# Reviewing a minibinder against exodeoxyribonuclease III

Exodeoxyribonuclease III is a bacterial DNA repair enzyme. The site addressed by this 78-residue minibinder consisted mostly of loops, rich in basic and aromatic side chains.

Target sequence: MKVAKTPIFISGARLSKKEPILFARWIDSDPSKSLGYRMRIATWNVNGLRARLDFVRAWLIEREPDVVGMQELKVQDADFPHELFTELGYEVVTHGQKSWNGVAIASRLPISVTDRGLPGQEDFGARLISAQVEHLNFTTVYCPNGKDIDHDDFPRKLAWYDTLIDYWSSRRDANEQAVLCGDFNIVPTALDSWQGEQADGHVFHSVEERERFARLMDCGLVDLYRAQHPDEQAFSWWDYRGGAFHRGQGLRIDFMLGSPSVRERLLDTRIDRDFRKKKEGLTASDHAPVITELA

Starting binder sequence: MISEEDIEDLLNQYIKLFGDLETPFDYDLDDDDEKISKELDLAIKLAKSGDPEDQKQAMAIFKAFLKKQIGFTDDDFE

This is the structural model for those sequences.
Amino acid sequence: MKVAKTPIFISGARLSKKEPILFARWIDSDPSKSLGYRMRIATWNVNGLRARLDFVRAWLIEREPDVVGMQELKVQDADFPHELFTELGYEVVTHGQKSWNGVAIASRLPISVTDRGLPGQEDFGARLISAQVEHLNFTTVYCPNGKDIDHDDFPRKLAWYDTLIDYWSSRRDANEQAVLCGDFNIVPTALDSWQGEQADGHVFHSVEERERFARLMDCGLVDLYRAQHPDEQAFSWWDYRGGAFHRGQGLRIDFMLGSPSVRERLLDTRIDRDFRKKKEGLTASDHAPVITELA
Amino acid sequence: MISEEDIEDLLNQYIKLFGDLETPFDYDLDDDDEKISKELDLAIKLAKSGDPEDQKQAMAIFKAFLKKQIGFTDDDFE
Repeated sequence: MKVAKTPIFISGARLSKKEPILFARWIDSDPSKSLGYRMRIATWNVNGLRARLDFVRAWLIEREPDVVGMQELKVQDADFPHELFTELGYEVVTHGQKSWNGVAIASRLPISVTDRGLPGQEDFGARLISAQVEHLNFTTVYCPNGKDIDHDDFPRKLAWYDTLIDYWSSRRDANEQAVLCGDFNIVPTALDSWQGEQADGHVFHSVEERERFARLMDCGLVDLYRAQHPDEQAFSWWDYRGGAFHRGQGLRIDFMLGSPSVRERLLDTRIDRDFRKKKEGLTASDHAPVITELA
Repeated sequence: MISEEDIEDLLNQYIKLFGDLETPFDYDLDDDDEKISKELDLAIKLAKSGDPEDQKQAMAIFKAFLKKQIGFTDDDFE
């Protein structure tokens, strides 16, 4: 397995994809010496990549993330539209399947896959991909939605989460810069639901789901949006039905979770509501991107 | 592959989770959410009627929704 090498990156420009070993290692190996350096990372459930090719292209052009985790691709790896991304300077690593699920990481920086899928959860679909991007371990997930409390998928969702917790906790180094992002299909608190406490106990809002989210956070993860906005009622998903987006009737189920060292780099995090809106004949995903700026 | 049973199961999940939601304001908005909402609401209403012809129409509407709004192609269906 080849270890990816980090290019020199200066203020929104890439000097070369070749690896001038001396310069790349000097600048990228010591973040304290990279004054003015910013990294833009994002997570986005695109709700069918093939329906959203031009929409995703517009977002990449306008927002210029350095790294984005995408979920619900709904396209297998062999059919993944790499040209859309490579034309814009992104390399994409994928873990997809036919028709359902699917996750990917697109990066303007050198990227090397470290894991595809959770061990022991292969039968529940393509839902996790992890990669190294410079000094950052970037993992994105599409967690099972569980369908409903009394559905057979609900205990499978809980078991999948138990496996995720084990996966994350067993792989941590002290001082590691790590991100776990994606669609978690869990509403952590009443503040994260337009219905507040009235939704407690329903799917996404159950004690069983919230206990697992809390255990995952206890692995040393910080919910970066909530850390920066402790009292803000804000959402990342709105049903297409019922005018939910216009009426503010949403859930916050998409997270950028960071290790403590990533939290120390946090400059800004926001939900990109503008990209939940229609764009010139193009239909948005029912999820907004979540964008985070790191020093 | 997406079978007819998969389509029906997904529609039933929509009905179970969202079928009892209050009907949105009946307003004419110039956005795609309203168009998507009307399509889904119609499919749900037809599926709940108990009429076999309405069920057939609900399935057809929902399959068209999957193609248009999610990006499935004929290769994804059985």

All structures were computed, so every binding effect is a prediction rather than a measurement. Each design was made from, and compared with, the incumbent, the best design so far. Residues belong to the binder unless marked as the target's.

## Design 1: leucine in place of Phe18 and Phe25, isoleucine in place of Leu40

Phe18 lay against target Trp237 and Asp239, Phe25 grazed target Arg247, and Leu40 touched target Arg241. The variant's predicted engagement remained about steady, and the edits were dropped. Leu18 and Ile40 both met target Arg241, while Leu25 made no lasting contact, suggesting that neither ring was essential.

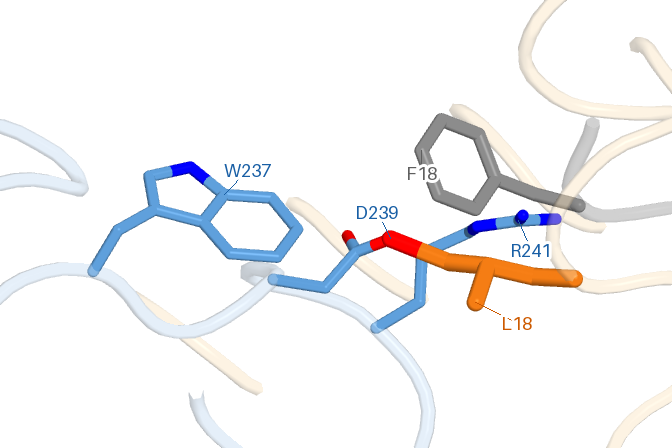
Leucine (orange) in place of Phe18 (gray), with target Trp237, Asp239 and Arg241 (blue). Only one of the repeated predictions is pictured each time, with dashes for its possible hydrogen bonds; only those that persist from model to model count as bonds in the text.

## Design 2: alanine in place of Ile44, valine in place of Ile70, glutamine in place of Phe72

Ile44 touched target Arg241, Ile70 target Lys74, and Phe72 target Lys74, Ser99 and Trp100. With these edits, predicted binding weakened sharply. No reliable pose emerged. Removing so much nonpolar surface may have been responsible, but no single edit could be blamed.

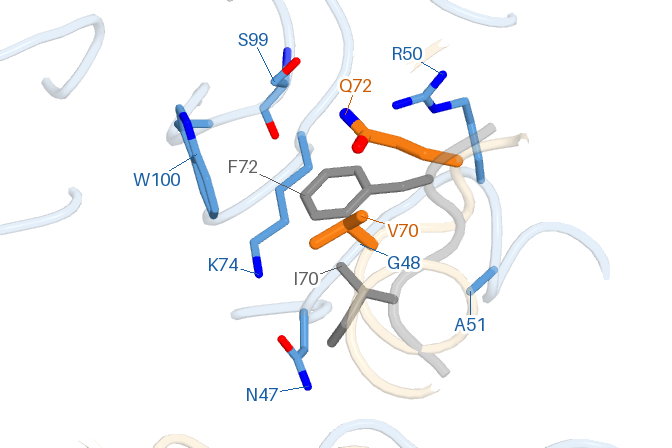
Glutamine in place of Phe72 and valine in place of Ile70, overlaid on the earlier pose near target Lys74, Ser99 and Trp100.

## Design 3: tryptophan in place of Phe18, threonine in place of Asp31, methionine in place of Asp33

Phe18 contacted target Trp237 and Asp239. In helix 2, Asp31 hydrogen-bonded to target His246, and Asp33 formed a salt bridge with target Arg276. Relative to the incumbent, the edits weakened the modeled association. The binder's placement was too uncertain to show why.

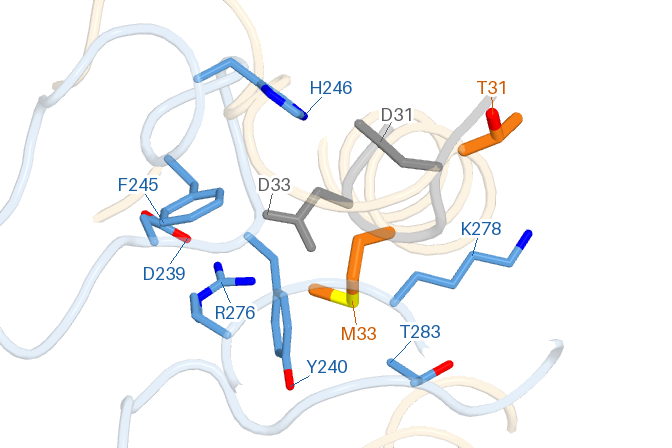
Methionine in place of Asp33 and threonine in place of Asp31, overlaid on the earlier pose near target Tyr240, His246 and Arg276.

## Design 4: glutamine in place of Leu40

Leu40, in helix 2, rested against target Arg241. Predicted binding moved in neither direction, and leucine stayed. Gln40 kept the contact, suggesting that this position did not require a hydrophobic side chain.

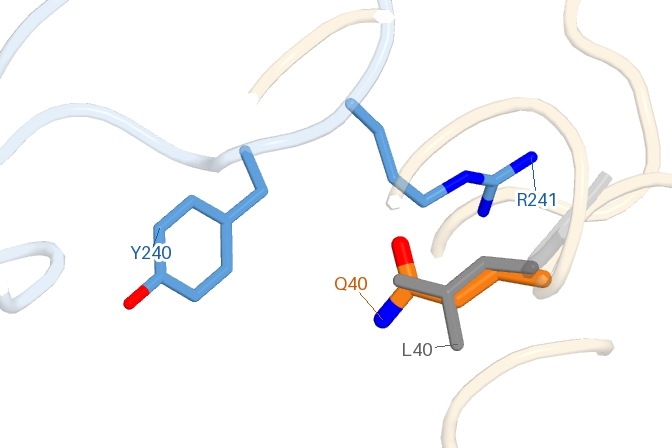
Glutamine in place of Leu40, with target Tyr240 and Arg241.

## Design 5: alanine in place of Tyr14, methionine in place of Lys16, tyrosine in place of Pro24

Lys16, in helix 1, formed a salt bridge with target Asp148, while Tyr14 and Pro24 brushed target Arg241 and Arg247, respectively. The modeling suggested that these edits weakened binding. Met16 still touched target Asp148 but could not pair with its charge, one plausible cost among the three edits.

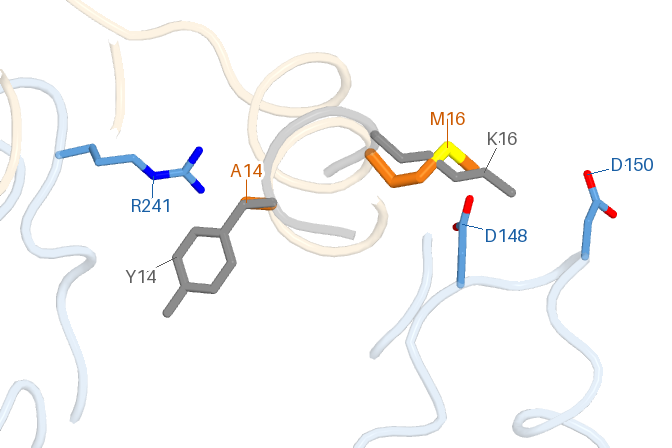
Methionine in place of Lys16 and alanine in place of Tyr14, with target Asp148, Asp150 and Arg241.

## Design 6: tyrosine in place of Leu10, asparagine in place of Tyr14, arginine in place of Phe72

Leu10 and Phe72 both leaned on target Trp100, and Tyr14 skimmed target Arg241. The variant behaved as a severely compromised binder in the predictions, with no dependable pose. Arginine near target Lys74 may have been repelled, although the other edits could also have contributed.

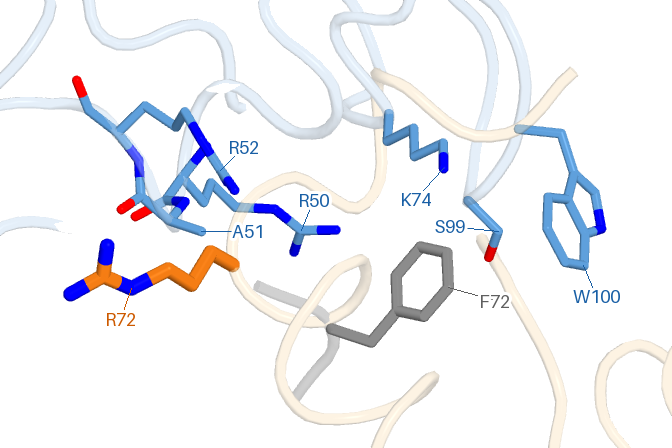
Arginine in place of Phe72, overlaid on the earlier pose near target Lys74, Ser99 and Trp100.

## Design 7: arginine in place of Leu21

Leu21, in the loop after helix 1, scarcely reached target Arg241. The variant's predicted engagement intensified, making it the incumbent. Arg21 formed a salt bridge with target Asp239, so the gain probably came from giving a nearly idle position a complementary charge.

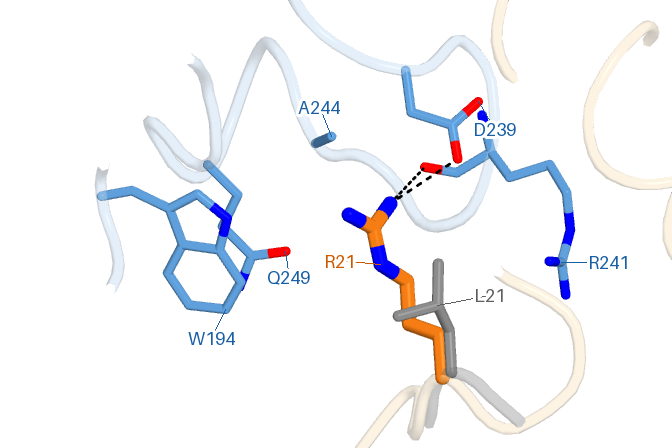
Arginine in place of Leu21, with target Trp194, Asp239, Arg241 and Gln249.

## Design 8: tyrosine in place of Asp32, glycine in place of Asp33, leucine in place of Asp75

Asp32 hydrogen-bonded to target Thr283, Asp33 paired with target Arg276, and Asp75 made a backbone hydrogen bond to target Lys98. With these edits, computed binding weakened greatly. The binder could not be placed reliably. Losing three acids beside a basic surface may have hurt, as may glycine's tendency to loosen helices.

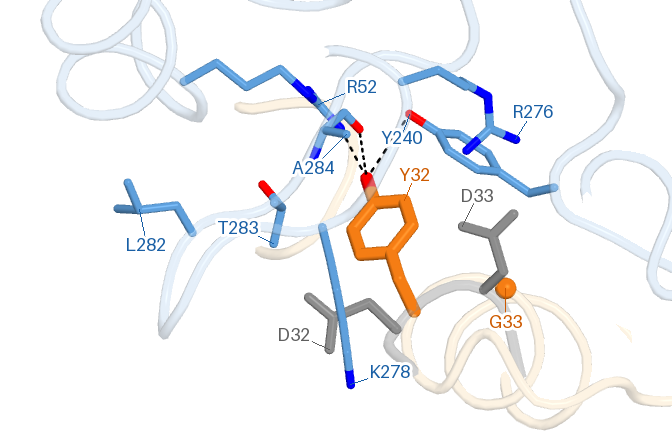
Tyrosine in place of Asp32 and glycine in place of Asp33, with target Arg276, Lys278 and Thr283.

## Design 9: histidine in place of Tyr14, proline in place of Asp32, isoleucine in place of Leu40

Tyr14 hydrogen-bonded to target Asp239 and Asp32 to target Thr283, while Leu40 met target Arg241. Relative to the incumbent, the edits hardly altered the predicted association and were not kept. Both hydrogen bonds disappeared, but Pro32 nestled against target Lys278 and Thr283, and Ile40 preserved leucine's contact. Proline was perhaps tolerated because it sat near the start of helix 2.

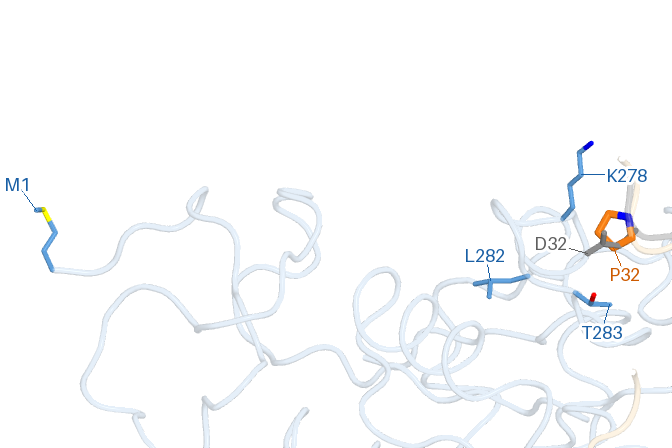
Proline in place of Asp32, with target Lys278, Leu282 and Thr283.

## Design 10: asparagine in place of Ser37

Ser37, in helix 2, touched target Arg241 and hydrogen-bonded to the backbone of target Gly242. The direction of predicted binding was downward. Asn37 bonded to the backbone of target Tyr240, Arg241 and Gly242, but Tyr14 and Arg21 lost their bonds to target Asp239. The larger side chain may have shifted the binder, gaining local bonds at the expense of better ones.

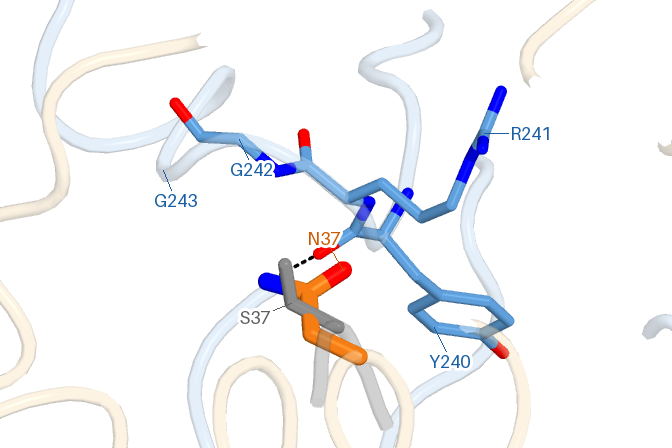
Asparagine in place of Ser37, with target Tyr240, Arg241 and Gly242.

## Design 11: serine in place of Gln13

Gln13, in helix 1, lay against target Lys147. The modeling suggested that this edit greatly strengthened binding, and it joined Arg21 in the incumbent. Ser13 kept the contact, while Tyr14 gained packing against target Asp239 and Leu17 against target Val203. A shorter side chain probably let the helix seat more closely.

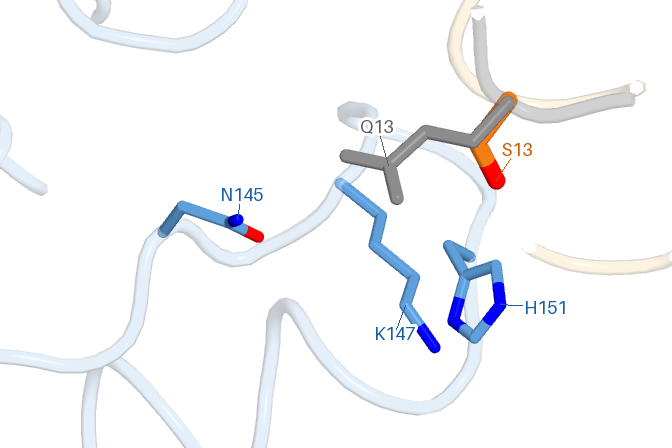
Serine in place of Gln13, with target Asn145, Lys147 and His151.

## Design 12: serine in place of Asp9, glutamate in place of Leu17, asparagine in place of Tyr27

Asp9 bonded to target Lys147 and His151, Leu17 contacted target Asp148 and Val203, and Tyr27 grazed target Gly242. The variant behaved as a much poorer binder in the predictions. None of the new residues held a steady contact, and Ser13 and Tyr14 lost contacts too. The missing salt bridge to target Lys147, or repulsion between Glu17 and target Asp148, may have loosened helix 1.

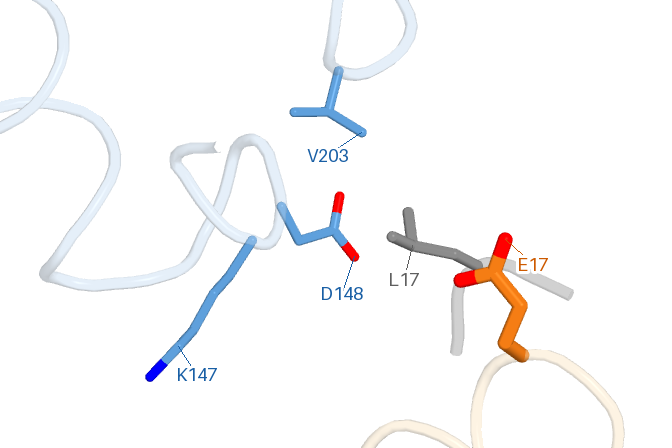
Glutamate in place of Leu17, with target Lys147, Asp148 and Val203.

## Design 13: asparagine in place of Gln69, glutamine in place of Ile70, tyrosine in place of Phe72

Around the end of helix 3, Gln69 made a backbone hydrogen bond to target Arg52, Ile70 touched target Lys74, and Phe72 met target Lys74, Ser99 and Trp100. The variant's predicted engagement increased, and all three edits were carried forward. Asn69 hydrogen-bonded to target Asn47, Gln70 to target Asn47 and Lys74, and Tyr72 to the backbone of target Ser99. Together they probably helped by adding polar bonds while retaining most of the packing.

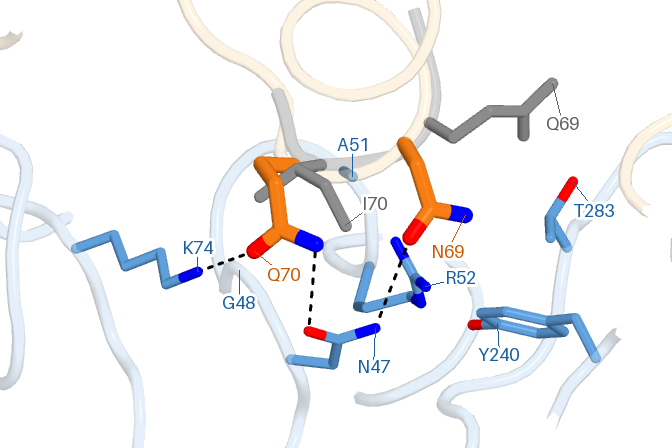
Asparagine in place of Gln69 and glutamine in place of Ile70, with target Asn47, Arg52, Lys74 and Tyr240.

## Design 14: glutamine in place of Leu17, proline in place of Tyr27, glutamate in place of Asp33

Leu17 rested on target Val203 and Phe204, Tyr27 had no lasting contact, and Asp33 engaged target Tyr240 and Arg276. With these edits, predicted binding improved, giving a new incumbent. Gln17 retained leucine's packing and hydrogen-bonded to target Asn145 and the backbone of target Lys147. Pro27 stayed unengaged, and Glu33 only brushed target His246. The new bonds offered a plausible explanation, but no edit was tested alone.

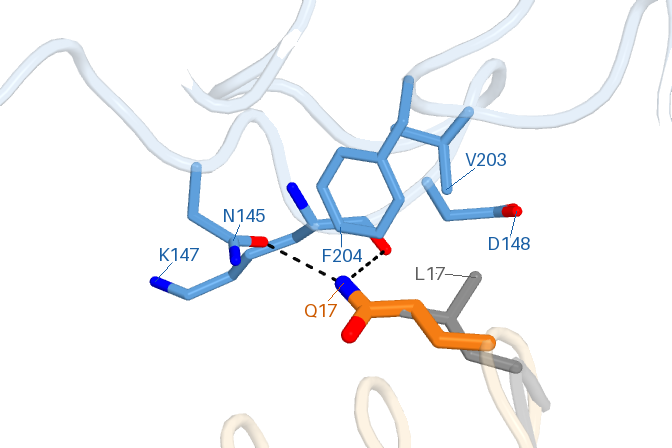
Glutamine in place of Leu17, with target Asn145, Lys147, Val203 and Phe204.

## Design 15: threonine in place of Ser13

Ser13 sat against target Lys147. Relative to the incumbent, the edit left the modeled association about the same, and serine stayed. Threonine made the same contact and was apparently still small enough.

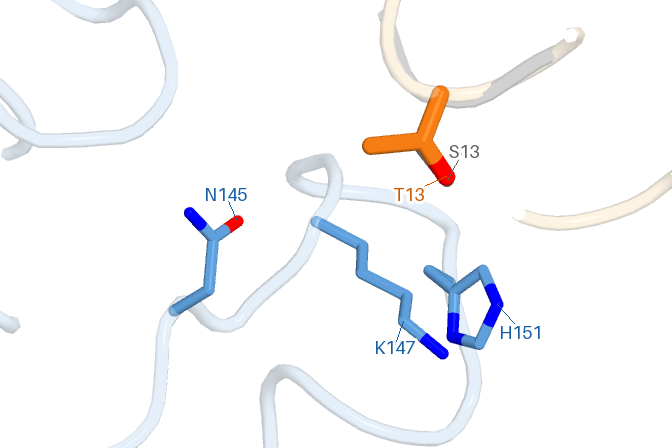
Threonine in place of Ser13, with target Asn145, Lys147 and His151.

## Design 16: histidine in place of Gln17

Gln17 bonded to target Asn145 and Lys147 while lying against target Val203 and Phe204. Predicted binding moved downward. His17 kept the backbone bond to target Lys147 but lost contact with target Asn145 and Phe204, suggesting that a rigid ring fitted less well than a flexible amide.

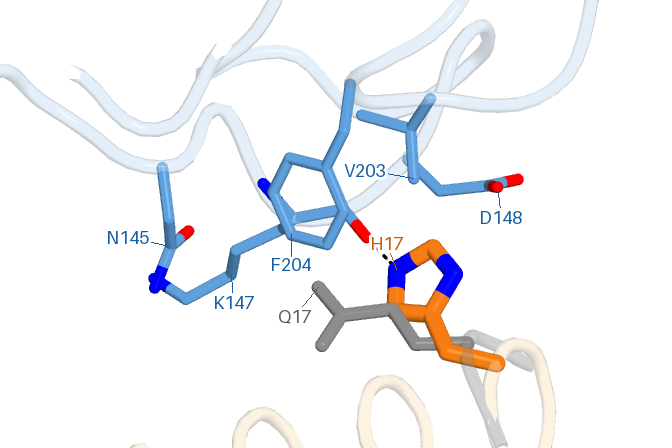
Histidine in place of Gln17, with target Asn145, Lys147, Val203 and Phe204.

## Design 17: valine in place of Ile2, glutamate in place of Gly19, tryptophan in place of Asp76

Among these loop residues, Ile2 touched target Ser99 and Trp100, Gly19 skimmed target Arg241, and Asp76 bonded to target Arg50 and Ser99. The modeling suggested that the edits greatly weakened binding. No trustworthy pose remained, so losing the salt bridge to target Arg50 was only one possible cause.

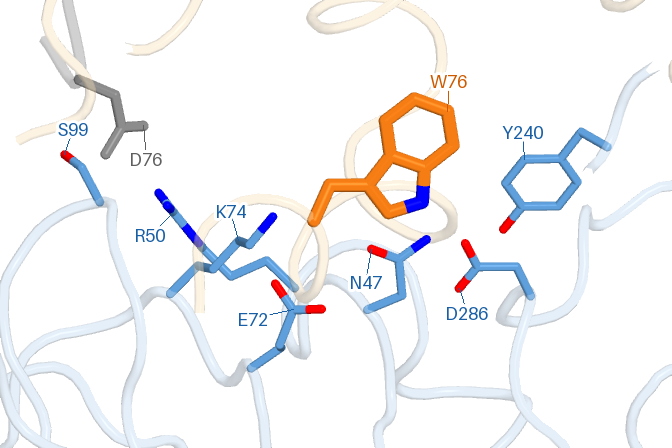
Tryptophan in place of Asp76, overlaid on the earlier pose near target Arg50, Lys74 and Ser99.

## The best design and what the target wants

Design 14 was best overall, with predicted binding far better than the start. It carried the new residues Ser13, Gln17, Arg21, Pro27, Glu33, Asn69, Gln70 and Tyr72.

Final binder sequence: MISEEDIEDLLNSYIKQFGDRETPFDPDLDDDEEKISKELDLAIKLAKSGDPEDQKQAMAIFKAFLKKNQGYTDDDFE

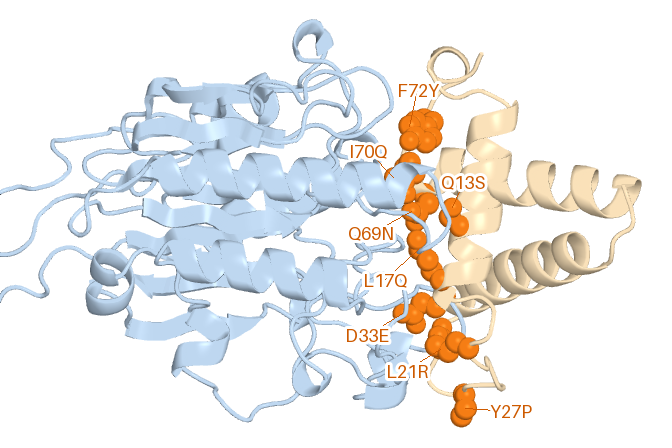
The final complex, with the target pale blue, the binder pale orange and the changed side chains as orange spheres.

Along helix 1 and the following loop, the predictions favored a small side chain at position 13 beside target Lys147, glutamine at 17 between target Asn145 and Phe204, and arginine at 21 facing target Asp239. In helix 2, they preferred serine to asparagine at 37, whereas position 40 accepted leucine, isoleucine or glutamine. Around target Asn47, Lys74 and Ser99, they favored amides at 69 and 70 together with tyrosine at 72, a set that combined packing with hydrogen bonding.

They disfavored designs that removed the aromatic ring at 72 or the charges of Asp9, Lys16 or Asp76, which paired with target Lys147, Asp148 and Arg50, respectively. Those warnings came from combined edits and were less certain for any one position. Aspartate was replaceable at 32 or 33 in some combinations, but the predictions argued against stripping several acids at once from a binder facing this basic site.